# Fitting a helical minibinder to a homeodomain-like surface

The site on this homeodomain-like domain poses a problem of mixed chemistry. Alanine, leucine and methionine offer a nonpolar surface, but it is interrupted by tyrosines and bordered by asparagines and lysines. A binder has to cover the carbon while leaving the polar groups with partners or access to water. Nothing here is measured in a binding experiment: every structure and every outcome is a computed prediction.

Target sequence: MSNPKHDWYGHAVKQVKKYPDKLIAENTAQSALWMYAINKAIKQTEGMDNGEDRMKAVQLVYFEDRYTIAGAADKLGYAEMTIRRWLSAFANLAGEYAGY

Starting minibinder, 78 residues: QSSFSDSPDLREIRKMVNVLQDLKDEYKSASKSESKFYKKIFNALMGEIEELVSKRPNPEADKMLKKARKIVKEIEKQ

The two are predicted to dock like this:
Amino acid sequence: MSNPKHDWYGHAVKQVKKYPDKLIAENTAQSALWMYAINKAIKQTEGMDNGEDRMKAVQLVYFEDRYTIAGAADKLGYAEMTIRRWLSAFANLAGEYAGY
Amino acid sequence: QSSFSDSPDLREIRKMVNVLQDLKDEYKSASKSESKFYKKIFNALMGEIEELVSKRPNPEADKMLKKARKIVKEIEKQ
């Protein structure tokens, strides 16, 4: 179960799903801070164990927003719970870099 | 205009200046597409910093604005 305790978690997921084109188009200081935060989260995630596959999951489910967690799990060869945990970790990391 | 005053605006300016400083370092090795991406970020942040400083001027905010302008000028020289 990935029910985060932070009230900003849902907001972070929404911002991550806008990355990068919709955030660029918004062109505000706040969207720029989210662009920065998500870029930092990407670079940190790439350095983790399974970083390449973690980022594939983020790309499929969040950035492209075309795959369900189940679909991404099947495509990548991981358990759904693994994909769900990776996505939650990414959104939390992005929110922390955004100053939450 | 106390040096210990940590208004919400001053905290926001400080956060944005810290982001600009980090982008300066990352910009050195950025690809052309990354450079365009970073430029959109620092242009939006500079605009907001200038707006916040003009709204409530104080010595610390002025110092941060001068620092931000220097950072962006150094980025654009690259």

The binder uses its first two helices. On helix 1, Val19, Asp22 and Leu23 gather around target Tyr36, while Asp22 and Glu26 pair with target lysines. On helix 2, Phe37, Ile41 and Leu45 lie along the surface from target Tyr19 to target Ala29. All mutations are in the binder, and each round is compared with the incumbent, the best design so far.

## Round 1

The combination p.Glu12Leu + p.Lys15Arg + p.Asp22Pro is predicted to impair binding severely, and no reliable complex emerges. In the incumbent, Glu12 grazes target Gln30 and Leu33, Lys15 hydrogen-bonds to the backbone of target Ala98, and Asp22 engages target Tyr36 and Lys40. Proline is the obvious suspect, since it removes the carboxylate and puts a residue without a backbone NH into helix 1.

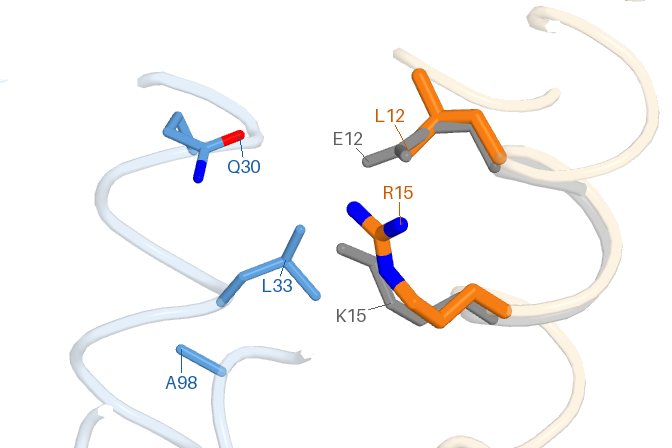
p.Lys15Arg and p.Glu12Leu, overlaid on the earlier pose near target Gln30, Leu33 and Ala98, with old side chains gray, new ones orange and target residues blue. Each close-up shows one of several predicted models, with close polar atoms joined by dashes; the discussion ignores those that don't recur across predictions.

## Round 2

p.Glu12Arg + p.Phe37Gln + p.Ile41Pro + p.Glu48Tyr is expected to hurt badly, leaving the binder's position uncertain. Phe37 normally rests against target Tyr19, Met35 and Asn39, and Ile41 against target Ala32, Met35 and Tyr36. Replacing them with a polar amide and a helix breaker probably undermines helix 2, obscuring any effect of the other mutations.

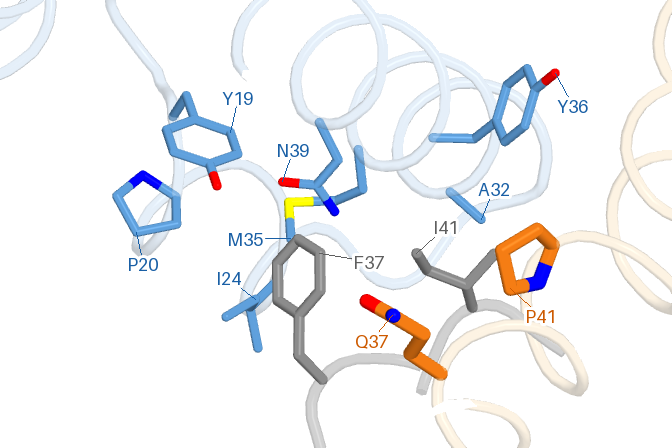
p.Ile41Pro and p.Phe37Gln near target Tyr19, Ala32, Met35 and Tyr36.

## Round 3

With p.Leu23Val + p.Glu26Asp + p.Lys40Leu + p.Glu48Phe, predicted binding is much impaired. Val23, Leu40 and Phe48 keep their predecessors' partners, target Tyr36, Ile24 and Ala29 respectively. The shorter Asp26, however, trades salt bridges to target Lys40 and Lys43 for a hydrogen bond to Tyr36, and binder Asp22 loses its polar interactions. That disruption may account for the cost.

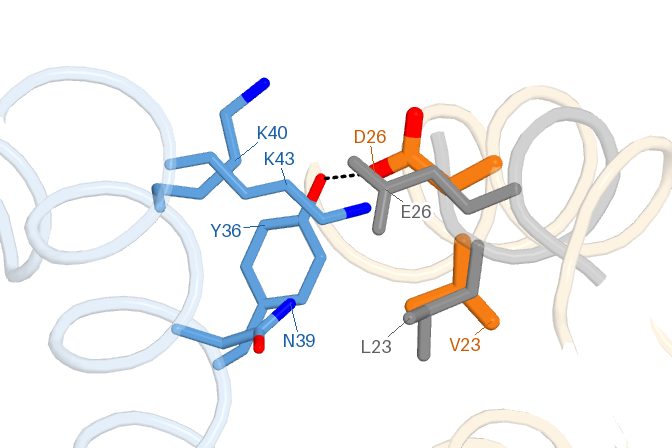
p.Glu26Asp and p.Leu23Val beside target Tyr36, Lys40 and Lys43.

## Round 4

p.Asp22Glu + p.Lys39Thr + p.Arg56Leu is also expected to hurt greatly, yielding no trustworthy pose. Glutamate preserves the charge that Asp22 presents to target Lys40, and neither binder Lys39 in helix 2 nor Arg56 in a loop has a steady target partner. The contacts do not explain this result.

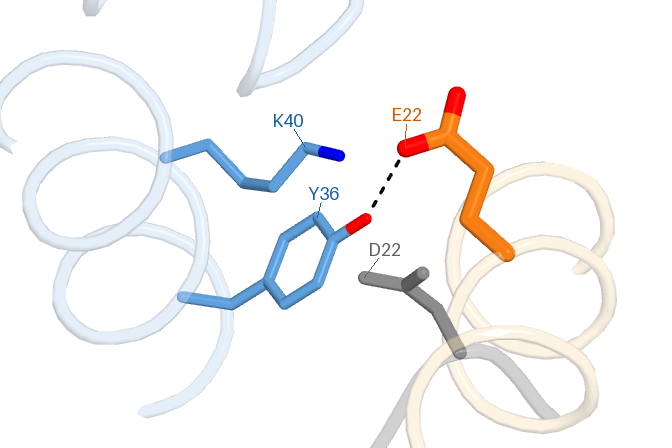
p.Asp22Glu with target Tyr36 and Lys40.

## Round 5

p.Ser35Gln + p.Tyr38Phe + p.Ala44Ile is predicted to improve binding, and becomes the incumbent. On helix 2, Ala44 only brushes the target, whereas Ile44 packs against target Asn27, Thr28 and Ala32, plausibly filling space that a methyl group cannot. Phe38 gives up the tyrosine's hydrogen bonds to target Asn39 and Lys43, so those appear dispensable here. Gln35 makes no lasting contact. The gain belongs to the set as a whole.

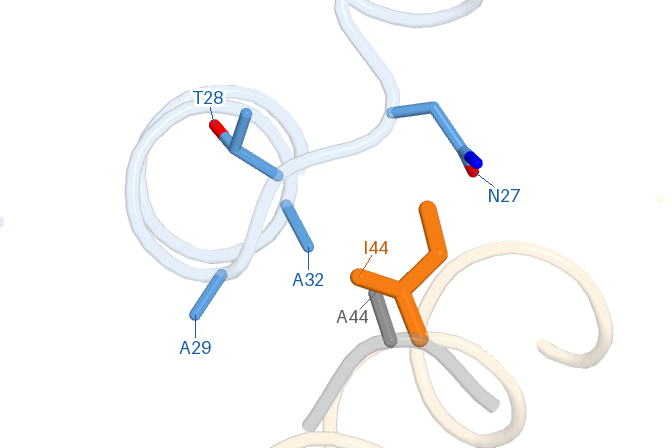
p.Ala44Ile against target Asn27, Thr28, Ala29 and Ala32.

## Round 6

A large loss of predicted binding follows p.Val19Phe + p.Phe37Asn + p.Lys40Phe, with no credible placement of the binder. Val19 sits against target Leu33 and Tyr36, where a ring may be too bulky. Asn37 would offer little of phenylalanine's packing surface, and binder Phe40 adds another ring near target Ile24.

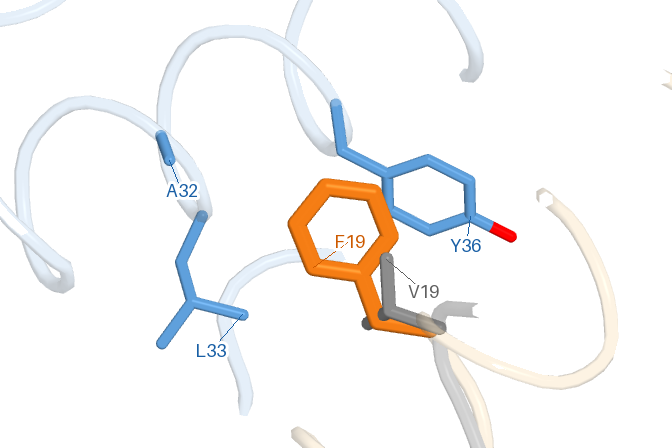
p.Val19Phe near target Ala32, Leu33 and Tyr36.

## Round 7

p.Glu34Asp + p.Phe37Arg + p.Phe38Tyr is expected to hurt substantially. Asp34 retains the salt bridge to target Lys43, while the restored Tyr38 only skims target Asn39 and Lys43. Arg37 touches target Met35 but loses Tyr19 and Asn39, and binder Lys40 comes away from target Ile24. A charged group seems a poor substitute for the nonpolar ring.

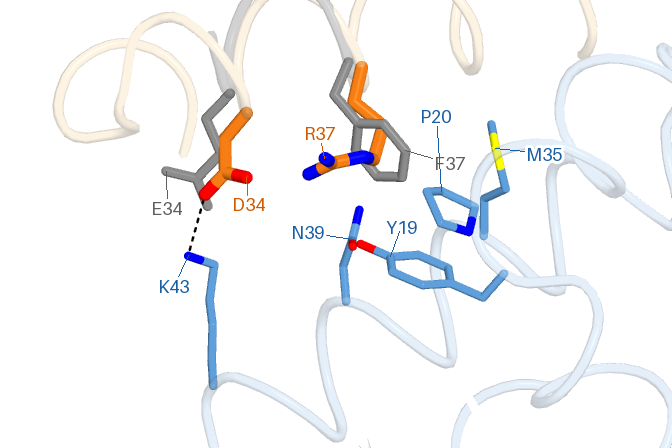
p.Phe37Arg and p.Glu34Asp with target Tyr19, Met35, Asn39 and Lys43.

## Round 8

The pair p.Lys15Arg + p.Leu23Ile is predicted to impair binding sharply. Arg15 keeps the backbone hydrogen bond to target Ala98, adds one to Gln30 and packs along Ala98, Gly99 and Tyr100. Ile23 stays on target Tyr36, joined by binder Phe38. But Asp22 loses its hydrogen bond and salt bridge, and binder Lys40 leaves target Ile24. The new contacts may come at the expense of better ones.

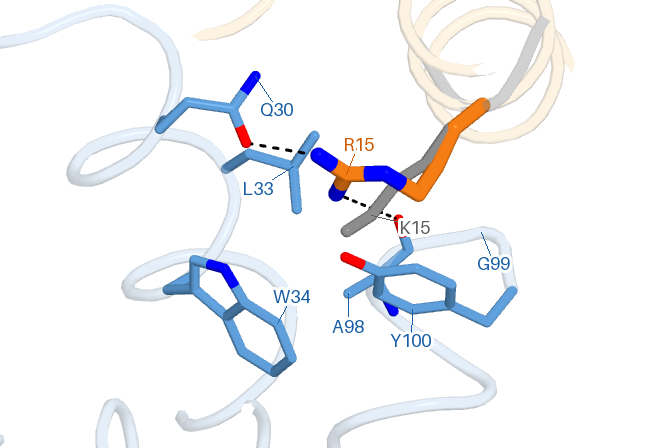
p.Lys15Arg near target Gln30, Ala98 and Tyr100, with the old binder overlaid on the new pose.

## Round 9

p.Glu26Leu + p.Phe38Leu + p.Ile44Leu + p.Leu45Tyr is expected to hurt severely, and the binder docks differently. Leu26, unable to pair with target Lys40, now meets target Thr28, while Leu38 moves to Ala29 and Leu44 to Tyr36. Tyr45 hydrogen-bonds to the backbone of target Ala32 and Tyr36, replacing leucine's fit against Ala29, Ala32 and Leu33. The original arrangement apparently cannot accommodate this set.

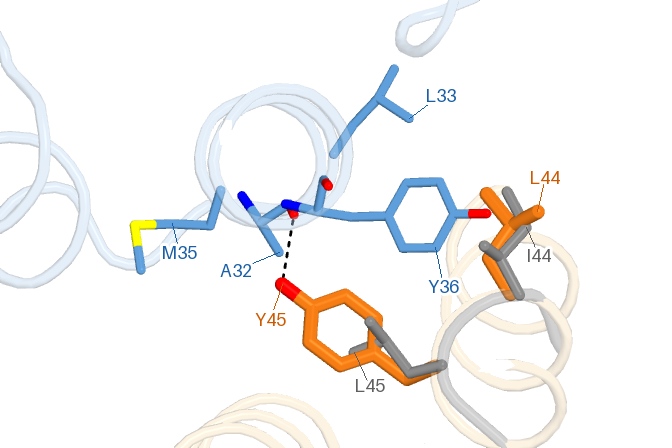
p.Leu45Tyr and p.Ile44Leu near target Ala32 and Tyr36, with the old binder overlaid on the new pose.

## Round 10

p.Met16Gln + p.Phe37Met leaves predicted binding essentially unchanged, so the incumbent stays. Gln16, on helix 1, grazes target Ala29 and Leu33 just as methionine does. Met37 holds target Tyr19 and Asn39, though not Met35. This suggests that position 37 can do without an aromatic ring if it stays nonpolar.

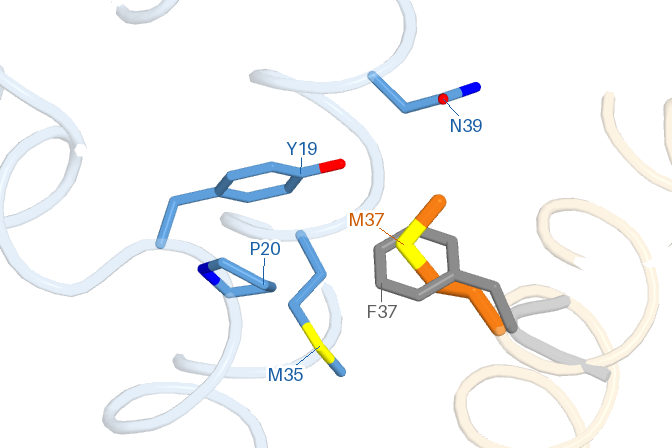
p.Phe37Met beside target Tyr19, Met35 and Asn39.

## Round 11

Predicted binding is heavily impaired by p.Ile41Asn + p.Glu48Leu, which gives no dependable complex. Glu48 lies against target Ala29, and Ile41 in the middle of the nonpolar patch. Burying an asparagine against target Ala32, Met35 and Tyr36 would strip water from its amide with little compensation, making it the likelier cause.

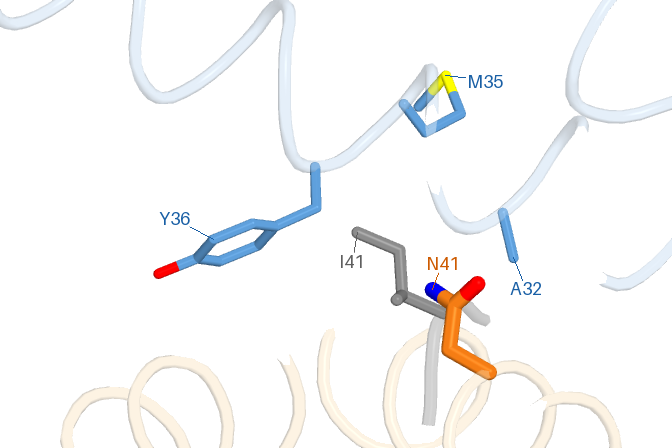
p.Ile41Asn among target Ala32, Met35 and Tyr36.

## Round 12

p.Met16Phe + p.Glu26Ser is expected to make little difference, and is not kept. Phe16 gains firmer contact with target Ala29, while Ser26 forfeits the salt bridge to target Lys40. Binder Lys15 also loses its bond to target Ala98, and Leu45 its contact with target Leu33. Either these effects cancel or each is minor.

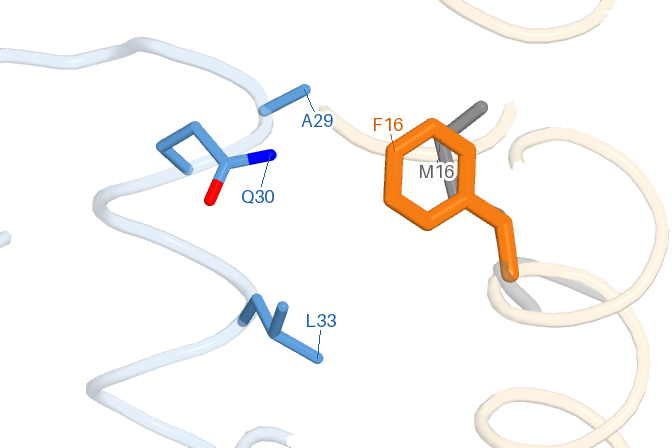
p.Met16Phe near target Ala29, Gln30 and Leu33.

## Round 13

p.Asp22Glu + p.Phe37Leu + p.Glu50Gln + p.Gln78Ala is predicted to impair binding. Glu22 keeps its hydrogen bond and packing with target Tyr36 but misses target Lys40. Leu37 meets target Ile24 and Met35, abandoning Tyr19 and Asn39. Positions 50 and 78 have no steady target contact, so the lost salt bridge and shifted packing are the visible candidates.

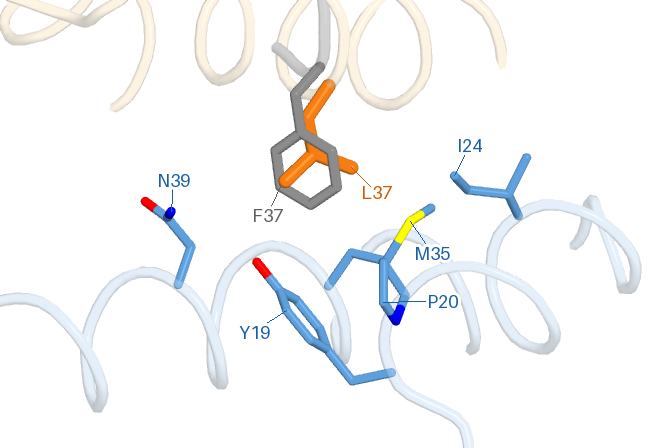
p.Phe37Leu with target Tyr19, Ile24, Met35 and Asn39.

## Round 14

p.Asp22Glu + p.Phe37Leu + p.Lys40Ile + p.Lys77Ala is expected to help, and takes over as the incumbent. This time Glu22 reaches both target Tyr36 and Lys40, and Leu37 stays on target Tyr19. Binder Ile40 replaces lysine against target Ile24, plausibly a better nonpolar match, while Ala77 on helix 3 has no target partner. The mutations shared with round 13 evidently depend on their companions, though nothing isolates Ile40 as the reason.

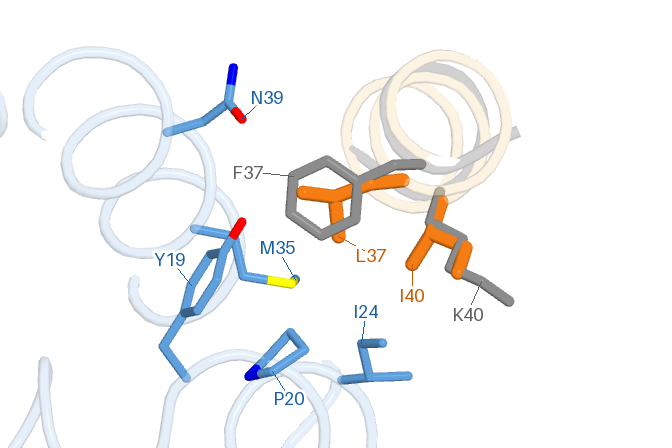
p.Phe37Leu and p.Lys40Ile near target Tyr19, Ile24 and Met35.

## Round 15

With p.Pro8Ala + p.Leu23Ile, binding is predicted to improve, and both mutations are carried forward. Ile23 packs on target Tyr36 as leucine does, and binder Phe38 now joins it. Ala8 makes no steady target contact but might alter the start of helix 1. The same Ile23 and Phe38 contacts accompany the large loss in round 8, so Arg15 or the earlier background may be responsible there.

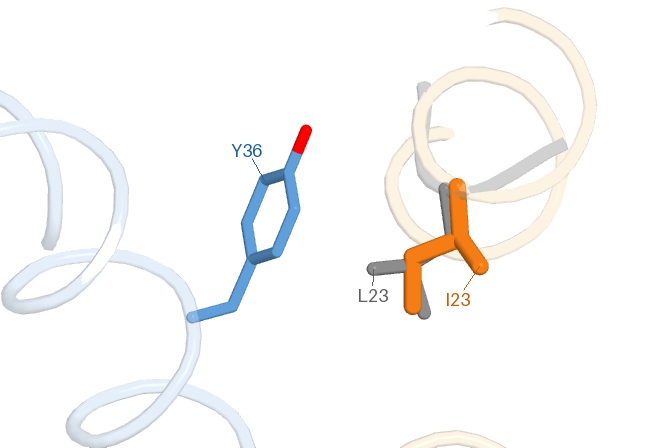
p.Leu23Ile against target Tyr36.

## Round 16

p.Glu12Gln + p.Val19Trp + p.Glu26Ile + p.Ile41Met is expected to hurt badly, and the pose becomes unreliable. Glu12 is peripheral, but the other positions all touch target Tyr36. Trp19 may crowd it, as suspected for phenylalanine. Ile26 cannot make the hydrogen bond that Glu26 now forms with it, and Met41 replaces a compact branched side chain with a flexible one.

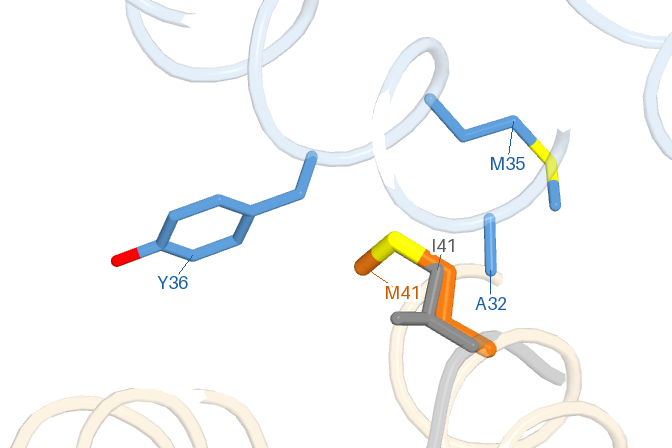
p.Ile41Met with target Ala32, Met35 and Tyr36.

## Round 17

The set p.Lys15Arg + p.Glu22Val + p.Glu34Gln + p.Leu45Lys is predicted to impair binding greatly, with no convincing complex. Val22 and Gln34 remove the charges that pair with target Lys40 and Lys43, and Lys45 brings a charge to the position facing target Ala29, Ala32 and Leu33. Any of these could be costly, so Arg15, near target Leu33, cannot be judged separately.

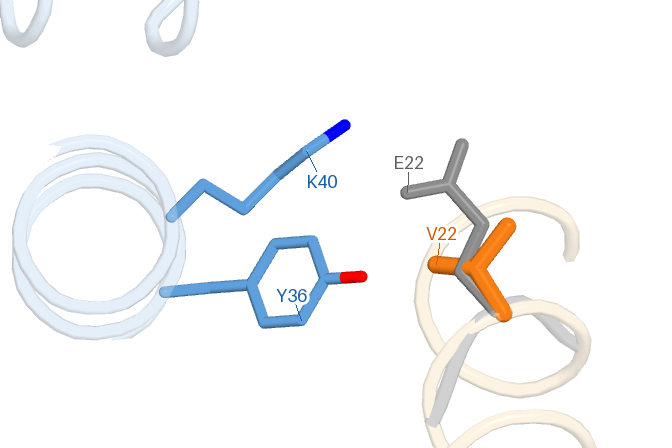
p.Glu22Val overlaid on the earlier pose, beside target Tyr36 and Lys40.

## Round 18

p.Glu26Ala + p.Ile41Phe + p.Ile44Leu is expected to hurt severely, again without a reliable pose. Ala26 cannot hydrogen-bond to target Tyr36, Phe41 may overfill the space by target Ala32 and Met35, and Leu44 changes the branching presented to target Asn27 and Thr28. Since serine at 26 is tolerated in round 12, the helix 2 mutations look more suspect.

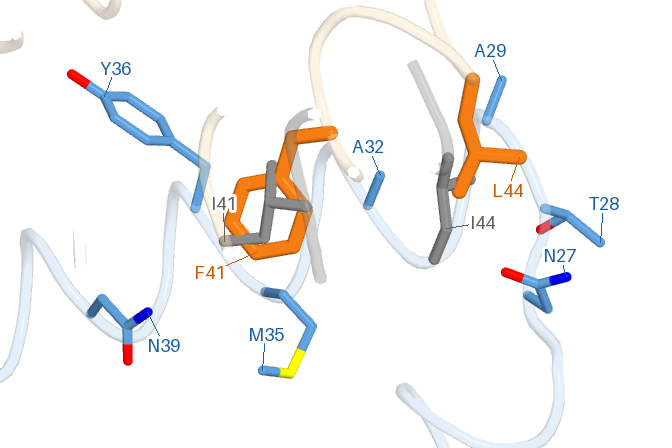
p.Ile44Leu and p.Ile41Phe near target Asn27, Thr28, Ala32, Met35 and Tyr36.

## What this target wants

The best design is that of round 15, combining the mutations from rounds 5, 14 and 15. Its interface is modelled with confidence, and its predicted binding is far better than the starting design's.

Final sequence: QSSFSDSADLREIRKMVNVLQEIKDEYKSASKSEQKLFKIIFNILMGEIEELVSKRPNPEADKMLKKARKIVKEIEAQ

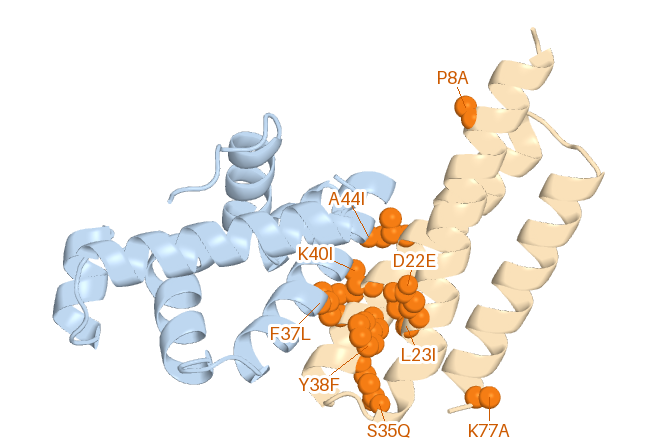
The final complex, with the target pale blue, the binder pale orange and side chains that differ from the start as orange spheres.

The predictions favor an aliphatic stripe on binder helix 2: Ile40 on target Ile24, Ile41 on Ala32, Met35 and Tyr36, Ile44 on Asn27, Thr28 and Ala32, and Leu45 on Ala29, Ala32 and Leu33. Binder position 37, by target Tyr19, accepts phenylalanine, methionine or, in a suitable background, leucine.

Target Tyr36 is the hub, surrounded by binder Val19, Ile23 and Phe38 and hydrogen-bonded by Glu22 and Glu26. At the border, the predictions favor binder carboxylates at 22 and 34, facing target Lys40 and Lys43. Positions 16 and 26 appear more forgiving.

They disfavor proline within the contact helices, aromatic rings at binder position 19, polar or charged residues at 37, arginine at 15, and every replacement tried for Ile41 or Leu45. Because mutations always come in groups, these are patterns rather than isolated effects. Together they point to compact nonpolar side chains at the center, with acids placed to reach the target's lysines.